# A nanobody interface on a C40 family peptidase from Dialister

The surface that the nanobody covers lies in the N-terminal part of its target, a C40 family peptidase from Dialister. It consists of a helical face rich in charged residues, bordered by loops that mix hydrophobic and polar side chains. All structures and outcomes described here are computed, and none comes from an experiment.

Target sequence, possibly one domain of the protein: MLENKDFTDLLGIPFDKVKCWELVQEVYRRNHVHLPNYDEIPCIGEKYKYTGFAPVKEPSEGDICVYDLLGHGVDHAAVYLGNNMIIHATVPNGVCIERFSRYRPRLKGVYRYGNTRH

Starting nanobody (VHH): QVQLVESGGGLVQPGGSLRLSCAASGFTIDAYTMGWFRQDPGKEREFVAALSGYGDTTAYADSVKGRFTISRDNAKNTLYLQMNNPKPEDTAVYYCARGGIREISDDPEEYDYWGQGTQVTVSS

Predicted starting complex, target first:
């Protein structure tokens, strides 16, 4: 999925400069896919039929993982990098790479962009 | 909502100067690569200048290098194009665009948001 995985220059960018969906958009843009802009953290789980994403059970490289971090519905998104790792923008750390397993208890869905068959 | 609004276009004489502004809202300009493009009717958009996120790197089309300067004011969330010594061939609609984060590009397909444009006319 991700032909370009060079994101080192993004690490540490503060959350007030790049928010979680903007980071997802940048990962996809570097792989020549231009995702729609949402003015707020998107409720991607309720609107995936409008963005070209399909739900999957387990993440593969490039899939979008969505989370309910605060308990009030989907409020966060990350990109799965493979090997139990995600990249996302967080308030305390800015853009960072972290273990997928650390955030699995808050996971609400995993979504794959593009091909809606097979 | 991301918006880009260009201003400052108009009629300028050759050898004069003009400064274009692009007011940005809905995002913080300093993290993004910002670009200026221009377009004649019926033609593709032509790269003019780009400024990387955090302002580390600039790129200019050869036709404007040494004459035009791209810059931004992060406090005003505004991008600028200073056009010195304009020539009649610089006549076009000028567009401000937002690209990716930190990566500089001269390819309009790498820019996701565009302003409505401002006309610059360089008299003969």
């Amino acid at each position: 999925m991700l032909e370009n995985k060079d994101f080192t220059d993004l690490l540490g960018i503060p959350f007030d400069k790049v928010k979680c969906w903007e980071l997802v958009q940048e990962v996809y843009r570097r792989n020549h896919v231009h995702l729609p802009n949402y003015d707020e953290i998107p409720c991607i789980g309720e609107k995936y039929k409008y963005t070209g994403f399909a739900p999957v059970k387990e993440p593969s490289e490039g899939d979008i993982c969505v989370y309910d971090l605060l308990g009030h519905g989907v409020d966060h998104a990350a990109v799965y990098l493979g090997n139990n790792m995600i990249i996302h923008a967080t308030v305390p750390n800015g853009v960072c790479i972290e273990r997928f397993s650390r955030y699995r208890p808050r996971l609400k869905g995993v979504y794959r962009y593009g091909n809606t068959r097979h | 909502q991301v918006q880009l609004v260009e201003s400052g276009g108009g009629l300028v004489q050759p050898g004069g100067s003009l400064r274009l502004s692009c007011a940005a809202s809905g995002f913080t300009i300093d993290a993004y690569t910002m670009g200026w493009f221009r377009q004649d009717p019926g033609k593709e958009r032509e790269f003019v200048a780009a400024l990387s996120g955090y302002g580390d790197t600039t790129a200019y089309a050869d036709s404007v290098k040494g004459r035009f300067t791209i810059s931004r004011d992060n406090a005003k969330n505004t991008l600028y194009l200073q056009m010195n010594n304009p020539k009649p061939e610089d006549t076009a609609v000028y567009y401000c665009a937002r690209g990716g984060i930190r990566e500089i590009s001269d390819d309009p397909e790498e820019y996701d948001y565009w302003g409505q444009g401002t006309q610059v006319t360089v008299s003969s």

Residues are numbered sequentially along each chain, without an antibody numbering scheme. The target's helical face presents E22, Q25, E26, R29 and R30. To one side lie L10, I13, K17 and V18, and to the other a loop carrying H34 and N37. The binder's CDR1 meets K17 and E22, CDR2 reaches I13, and CDR3 runs from D9 and L10 across the helix to N37. Each design is made from the best one so far, called the reference, and is compared with it.

## CDR3 over the helical face

The first design carries G100D. The binder's G100 only grazes target E26 and R29. Relative to the reference, G100D is predicted to make the nanobody a poorer binder, and the edit is set aside. No reliable placement emerges for the variant, so any reason is an inference. Aspartate could in principle pair with R29, but it also brings a negative charge near E26 and a side chain to a place that had none.

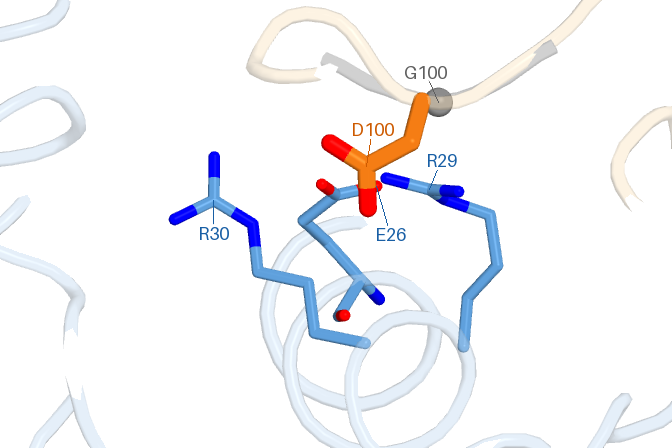
The binder's G100D, laid onto the reference pose beside target E26, R29 and R30, with the old side chain in gray, the new one in orange and target residues in blue. Dashes in these pictures mark polar contacts in a single prediction; only those that persist from model to model count as bonds in the text.

The next edit is I101W. Binder I101 rests against target L10, V18 and E26, while its backbone hydrogen-bonds to E26 and R30. For the I101W variant, the interface is predicted to bind worse. Its pose is uncertain, but the indole ring may be too large for the space between L10 and V18, and displacing the loop would also strain the backbone hydrogen bonds.

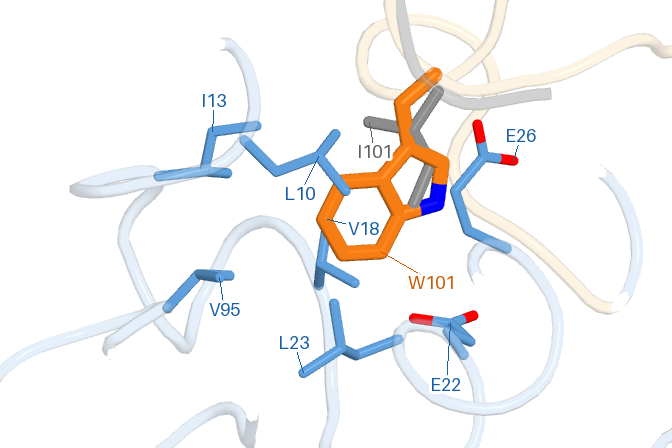
I101W among target L10, I13, V18, E22 and E26.

I101R replaces the same isoleucine, the contact for target L10 and V18, with a long, charged side chain. Placed in the reference, it shifts predicted binding unfavorably. The modelled complex is too uncertain to show new contacts. Although E22 and E26 offer possible salt bridges, a guanidinium group is probably a poor match for the aliphatic part of this site.

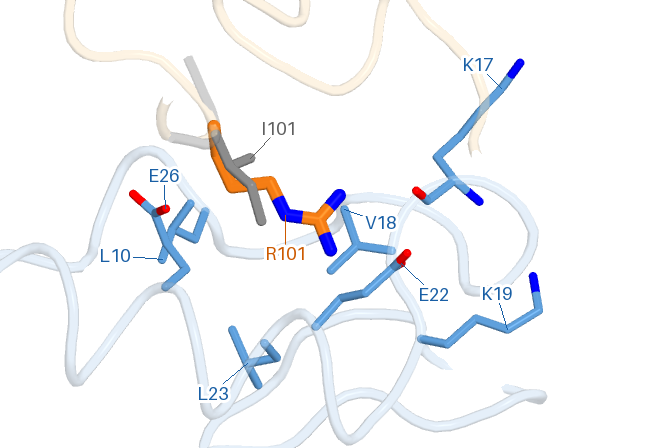
I101R laid onto the reference pose, with target L10, V18, E22 and E26.

G100L puts a hydrophobic side chain in place of the glycine that skims target E26 and R29. As a result, predicted affinity is lost, and the binder takes no well-defined position. Since neutral leucine fails as aspartate does, charge alone is an unlikely explanation. There may be little room here, or the loop may need a backbone conformation that glycine adopts most easily.

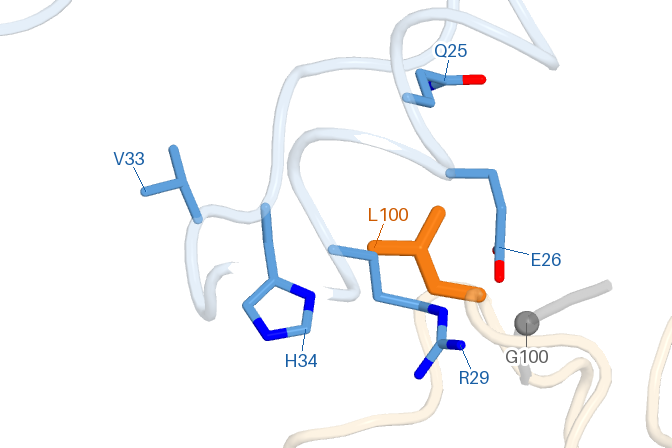
G100L laid onto the reference pose, near target Q25, E26, R29 and H34.

One residue earlier in the binder, G99W replaces a glycine that makes only marginal contact with target R29. With G99W, predicted binding weakens. Tryptophan can stack against arginine, but no dependable pose supports such a contact here. The large ring plausibly crowds CDR3 or changes its path toward the helix.

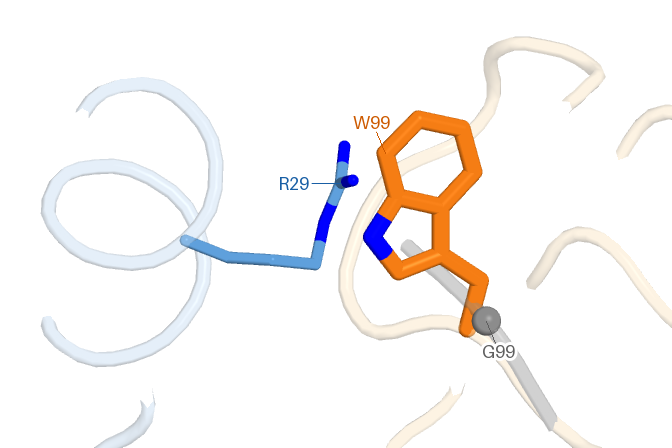
G99W laid onto the reference pose beside target R29.

I101L exchanges the isoleucine lying against target L10, V18 and E26 for its isomer. The edit leaves the computed stability of the complex about unchanged, and the reference keeps isoleucine. The leucine's contacts cannot be assigned with confidence. Still, the contrast with tryptophan and arginine suggests that this site suits an aliphatic side chain of moderate size.

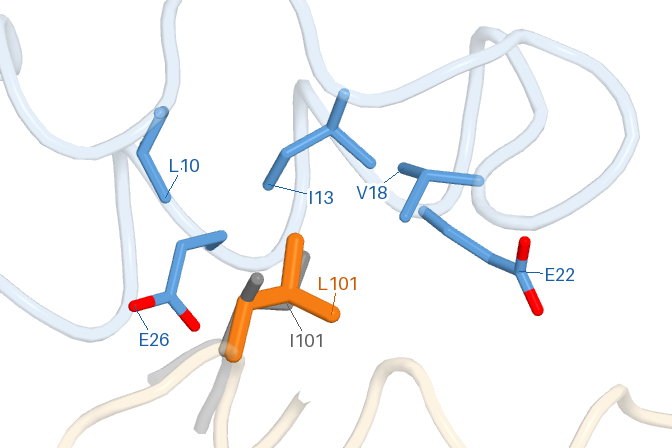
I101L among target L10, I13, V18, E22 and E26.

G100E places a longer acid at the glycine bordering target E26 and R29. This makes the nanobody a poorer binder in the prediction, again without a trustworthy pose. The extra reach toward the target's arginines brings no evident benefit. With aspartate, leucine and glutamate all disfavored, the simplest inference is that position 100 needs the small size or flexibility of glycine.

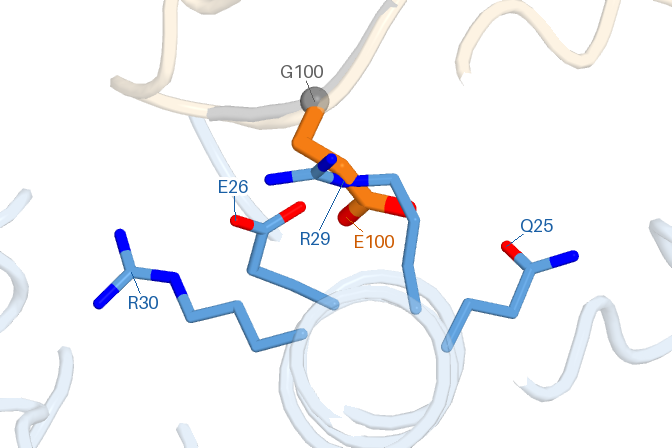
G100E laid onto the reference pose, near target Q25, E26, R29 and R30.

At the base of CDR3, R98Y removes an arginine that brushes target E22 and Q25. The R98Y interface is expected to bind worse, so arginine stays. The variant's orientation on the target is unresolved. A positive charge near E22 may be useful even without close contact, and the arginine may also support the shape of the loop.

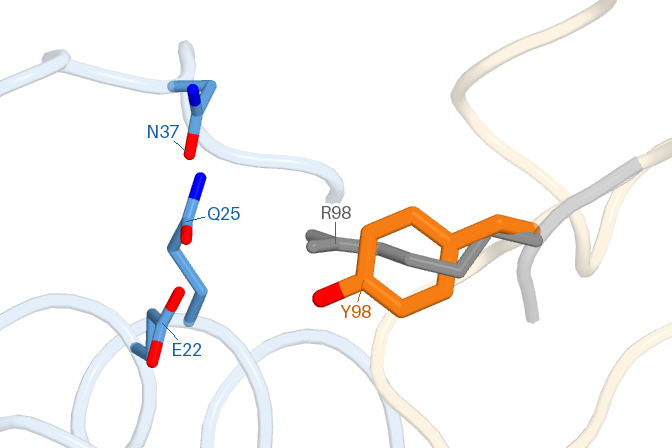
R98Y laid onto the reference pose, with target E22, Q25 and N37.

## CDR1 and CDR2 beside K17, E22 and I13

D30R reverses the charge of a CDR1 aspartate that lies against target K17 and forms a salt bridge with it. In the reference, which is still the starting design, this edit moves predicted binding in an unfavorable direction. The resulting pose is doubtful, but the likely cause is simple: an attractive ion pair gives way to two neighboring positive charges.

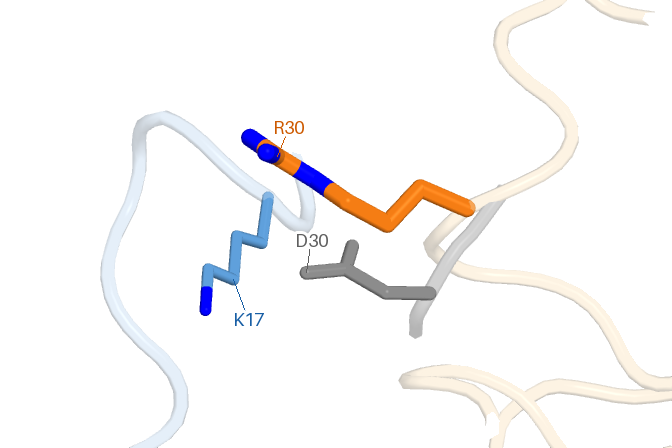
D30R next to target K17.

Y32F removes the hydroxyl through which binder Y32 hydrogen-bonds to target E22. Predicted affinity is gained, and this design becomes the reference. The phenylalanine ring now lies against E22 with no hydrogen bond. An exposed glutamate is already well served by water, so the original bond may have been worth little, and the ring may sit more comfortably without the hydroxyl.

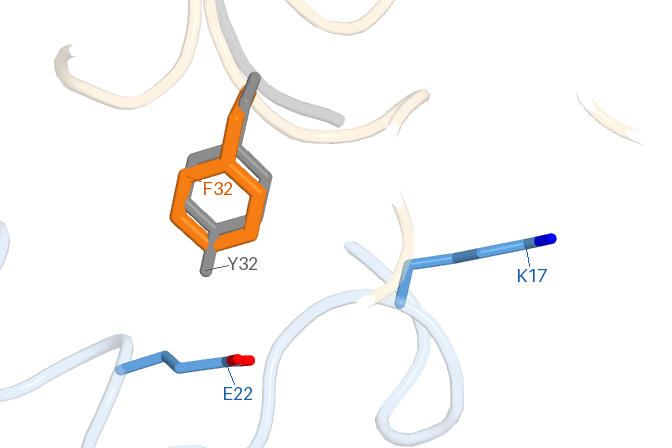
Y32F with target K17 and E22.

F32V then shortens this new contact with target E22 to a small, branched side chain. With F32V, predicted binding weakens sharply, and phenylalanine is retained. No convincing arrangement of the complex is found. Hydrophobic character alone seems insufficient, perhaps because valine cannot reach E22 or fill the space that the ring occupies.

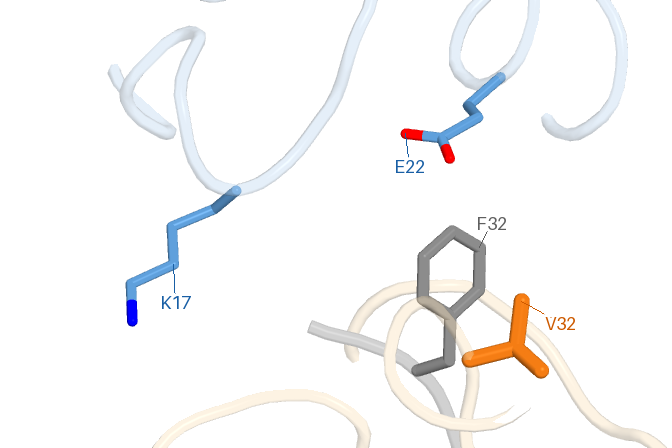
F32V with target K17 and E22.

F27Y adds a hydroxyl to another CDR1 ring, one at the very limit of contact with target E22. The edit stabilizes the modelled complex and is carried forward alongside Y32F. Y27 touches E22 just as lightly as F27 does, so the contacts do not explain the gain.

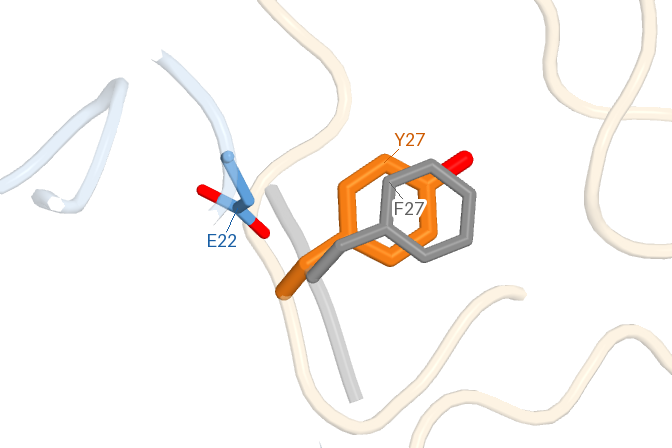
F27Y near target E22.

In CDR2, Y54G removes the ring that leans on target I13. Relative to the reference, the variant is a poorer predicted binder and is not kept. G54 makes no consistent contact with the target, and the hydrogen bond from binder Y113 to target N37, across the interface, also disappears. Covering the hydrophobic I13 probably contributes directly and may help hold the whole nanobody in position.

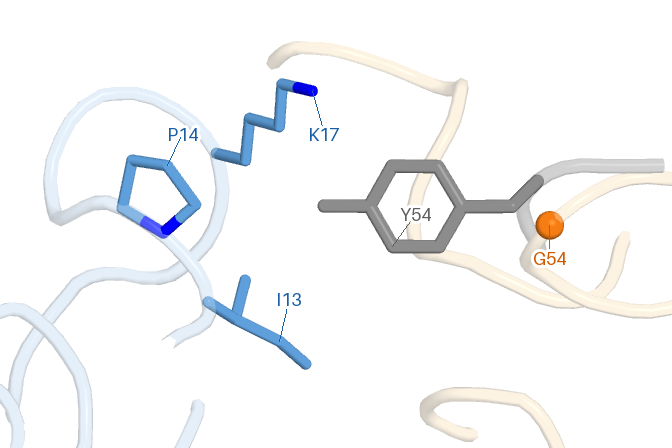
Y54G beside target I13, P14 and K17.

## The H34 loop and the flanks of the helix

D112Y lies late in CDR3, where the aspartate of the current reference makes a backbone hydrogen bond to target N37. For this variant, the interface is predicted to bind far better, and it becomes the reference. Y112 keeps that backbone bond, settles against target Q25, R29 and H34, and hydrogen-bonds to H34. Binder E110 also gains a hydrogen bond to H34, while binder Y113 loses its bond to N37. Tyrosine likely suits this polar surface because its ring can cover the flat groups of glutamine, arginine and histidine while its hydroxyl remains available for hydrogen bonding.

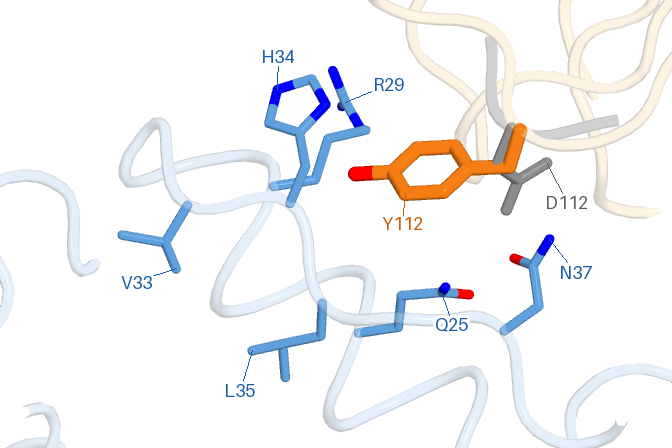
D112Y among target Q25, R29, H34 and N37.

On the other flank, F32D substitutes an acid for the CDR1 ring resting on target E22. The edit shifts predicted binding very unfavorably and is discarded. The variant has no credible pose. Like valine, aspartate lacks the ring's bulk, which may account for both large losses, and it could also repel E22.

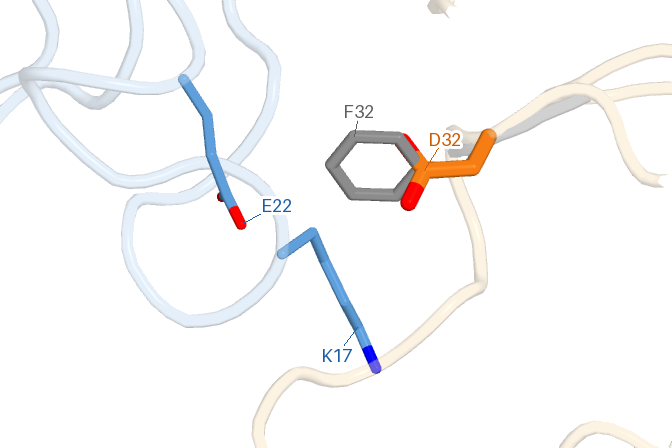
F32D laid onto the reference pose, with target K17 and E22.

E110L replaces a CDR3 glutamate that forms a salt bridge with target R29 and a hydrogen bond with H34. As a result, much predicted affinity is lost, and the glutamate stays. L110 retains only a glancing contact with R29. Leucine can make neither polar interaction, so the loss suggests that the carboxylate is an important link to both the helix and the adjoining loop.

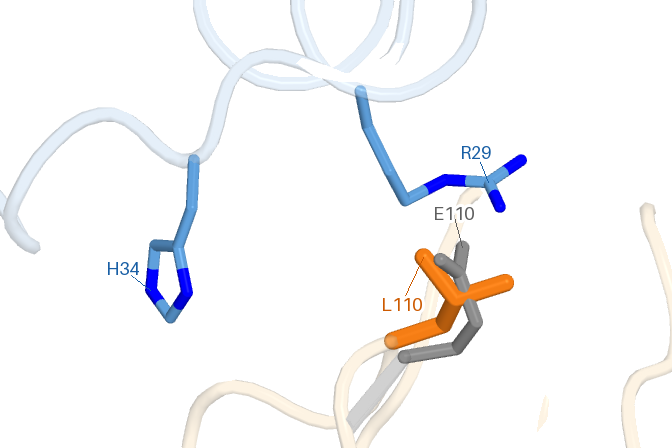
E110L with target R29 and H34.

D30Y puts an uncharged ring in place of the CDR1 aspartate that pairs with target K17. With D30Y, predicted binding weakens greatly, and the reference is unchanged. Y30 scarcely reaches K17, and binder T28 and Y27 come to lie against target K17 and K19, respectively. T28 loses its hydrogen bond to the backbone of target D16, and binder E103 no longer lies as closely against target R30. Both arginine and tyrosine remove the salt bridge at position 30, which points to that ion pair as a likely anchor for CDR1.

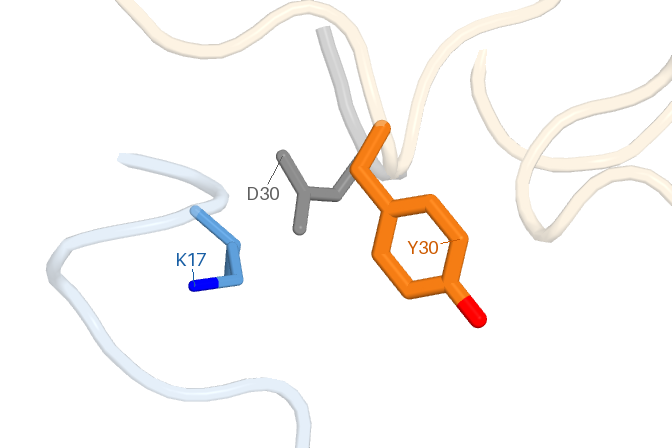
D30Y next to target K17.

## The resulting complex

The best design combines F27Y, Y32F and D112Y. It is predicted to bind far better than the starting nanobody, and its interface is modelled with confidence. In this model, binder R98 also forms a salt bridge with target E22.

Final sequence: QVQLVESGGGLVQPGGSLRLSCAASGYTIDAFTMGWFRQDPGKEREFVAALSGYGDTTAYADSVKGRFTISRDNAKNTLYLQMNNPKPEDTAVYYCARGGIREISDDPEEYYYWGQGTQVTVSS

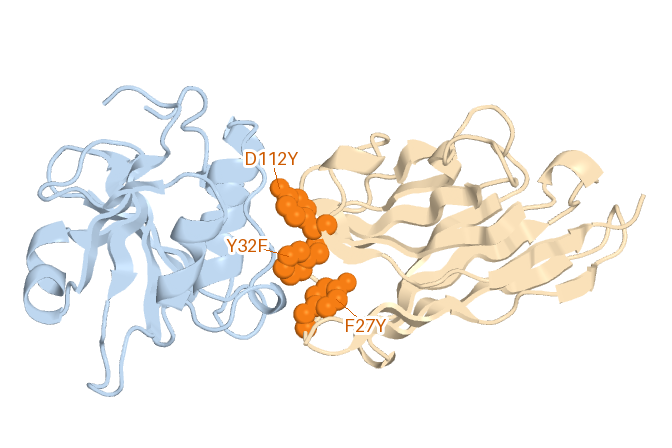
The whole final complex, with the target in pale blue, the binder in pale orange and the side chains that differ from the start as orange spheres.

## What the target wants from a binder

The predictions favor a CDR3 that sets a medium-sized aliphatic residue at position 101 against target L10 and V18, with its backbone hydrogen-bonded to E26 and R30. Isoleucine serves, and leucine appears about equivalent, though its pose is uncertain. Glycines at 99 and 100 and arginine at 98 are preferred to every replacement tried. Toward the target's H34 loop, the predictions favor glutamate at 110 to pair with R29, and tyrosine at 112, the largest single gain, to cover Q25, R29 and H34. Binder E103 also bridges to target R29 and R30, but its contribution is untested.

In CDR1 and CDR2, the favored residues are aspartate at 30 for target K17, phenylalanine at 32 for E22, and tyrosine at 54 for I13. Tyrosine at 27 also helps in the models, for no evident reason. The changes to avoid, on these predictions, are added side chains at the two glycines, a bulky or positively charged residue at 101, loss of the ring at 32 or 54, and removal of the carboxylate at 30 or 110.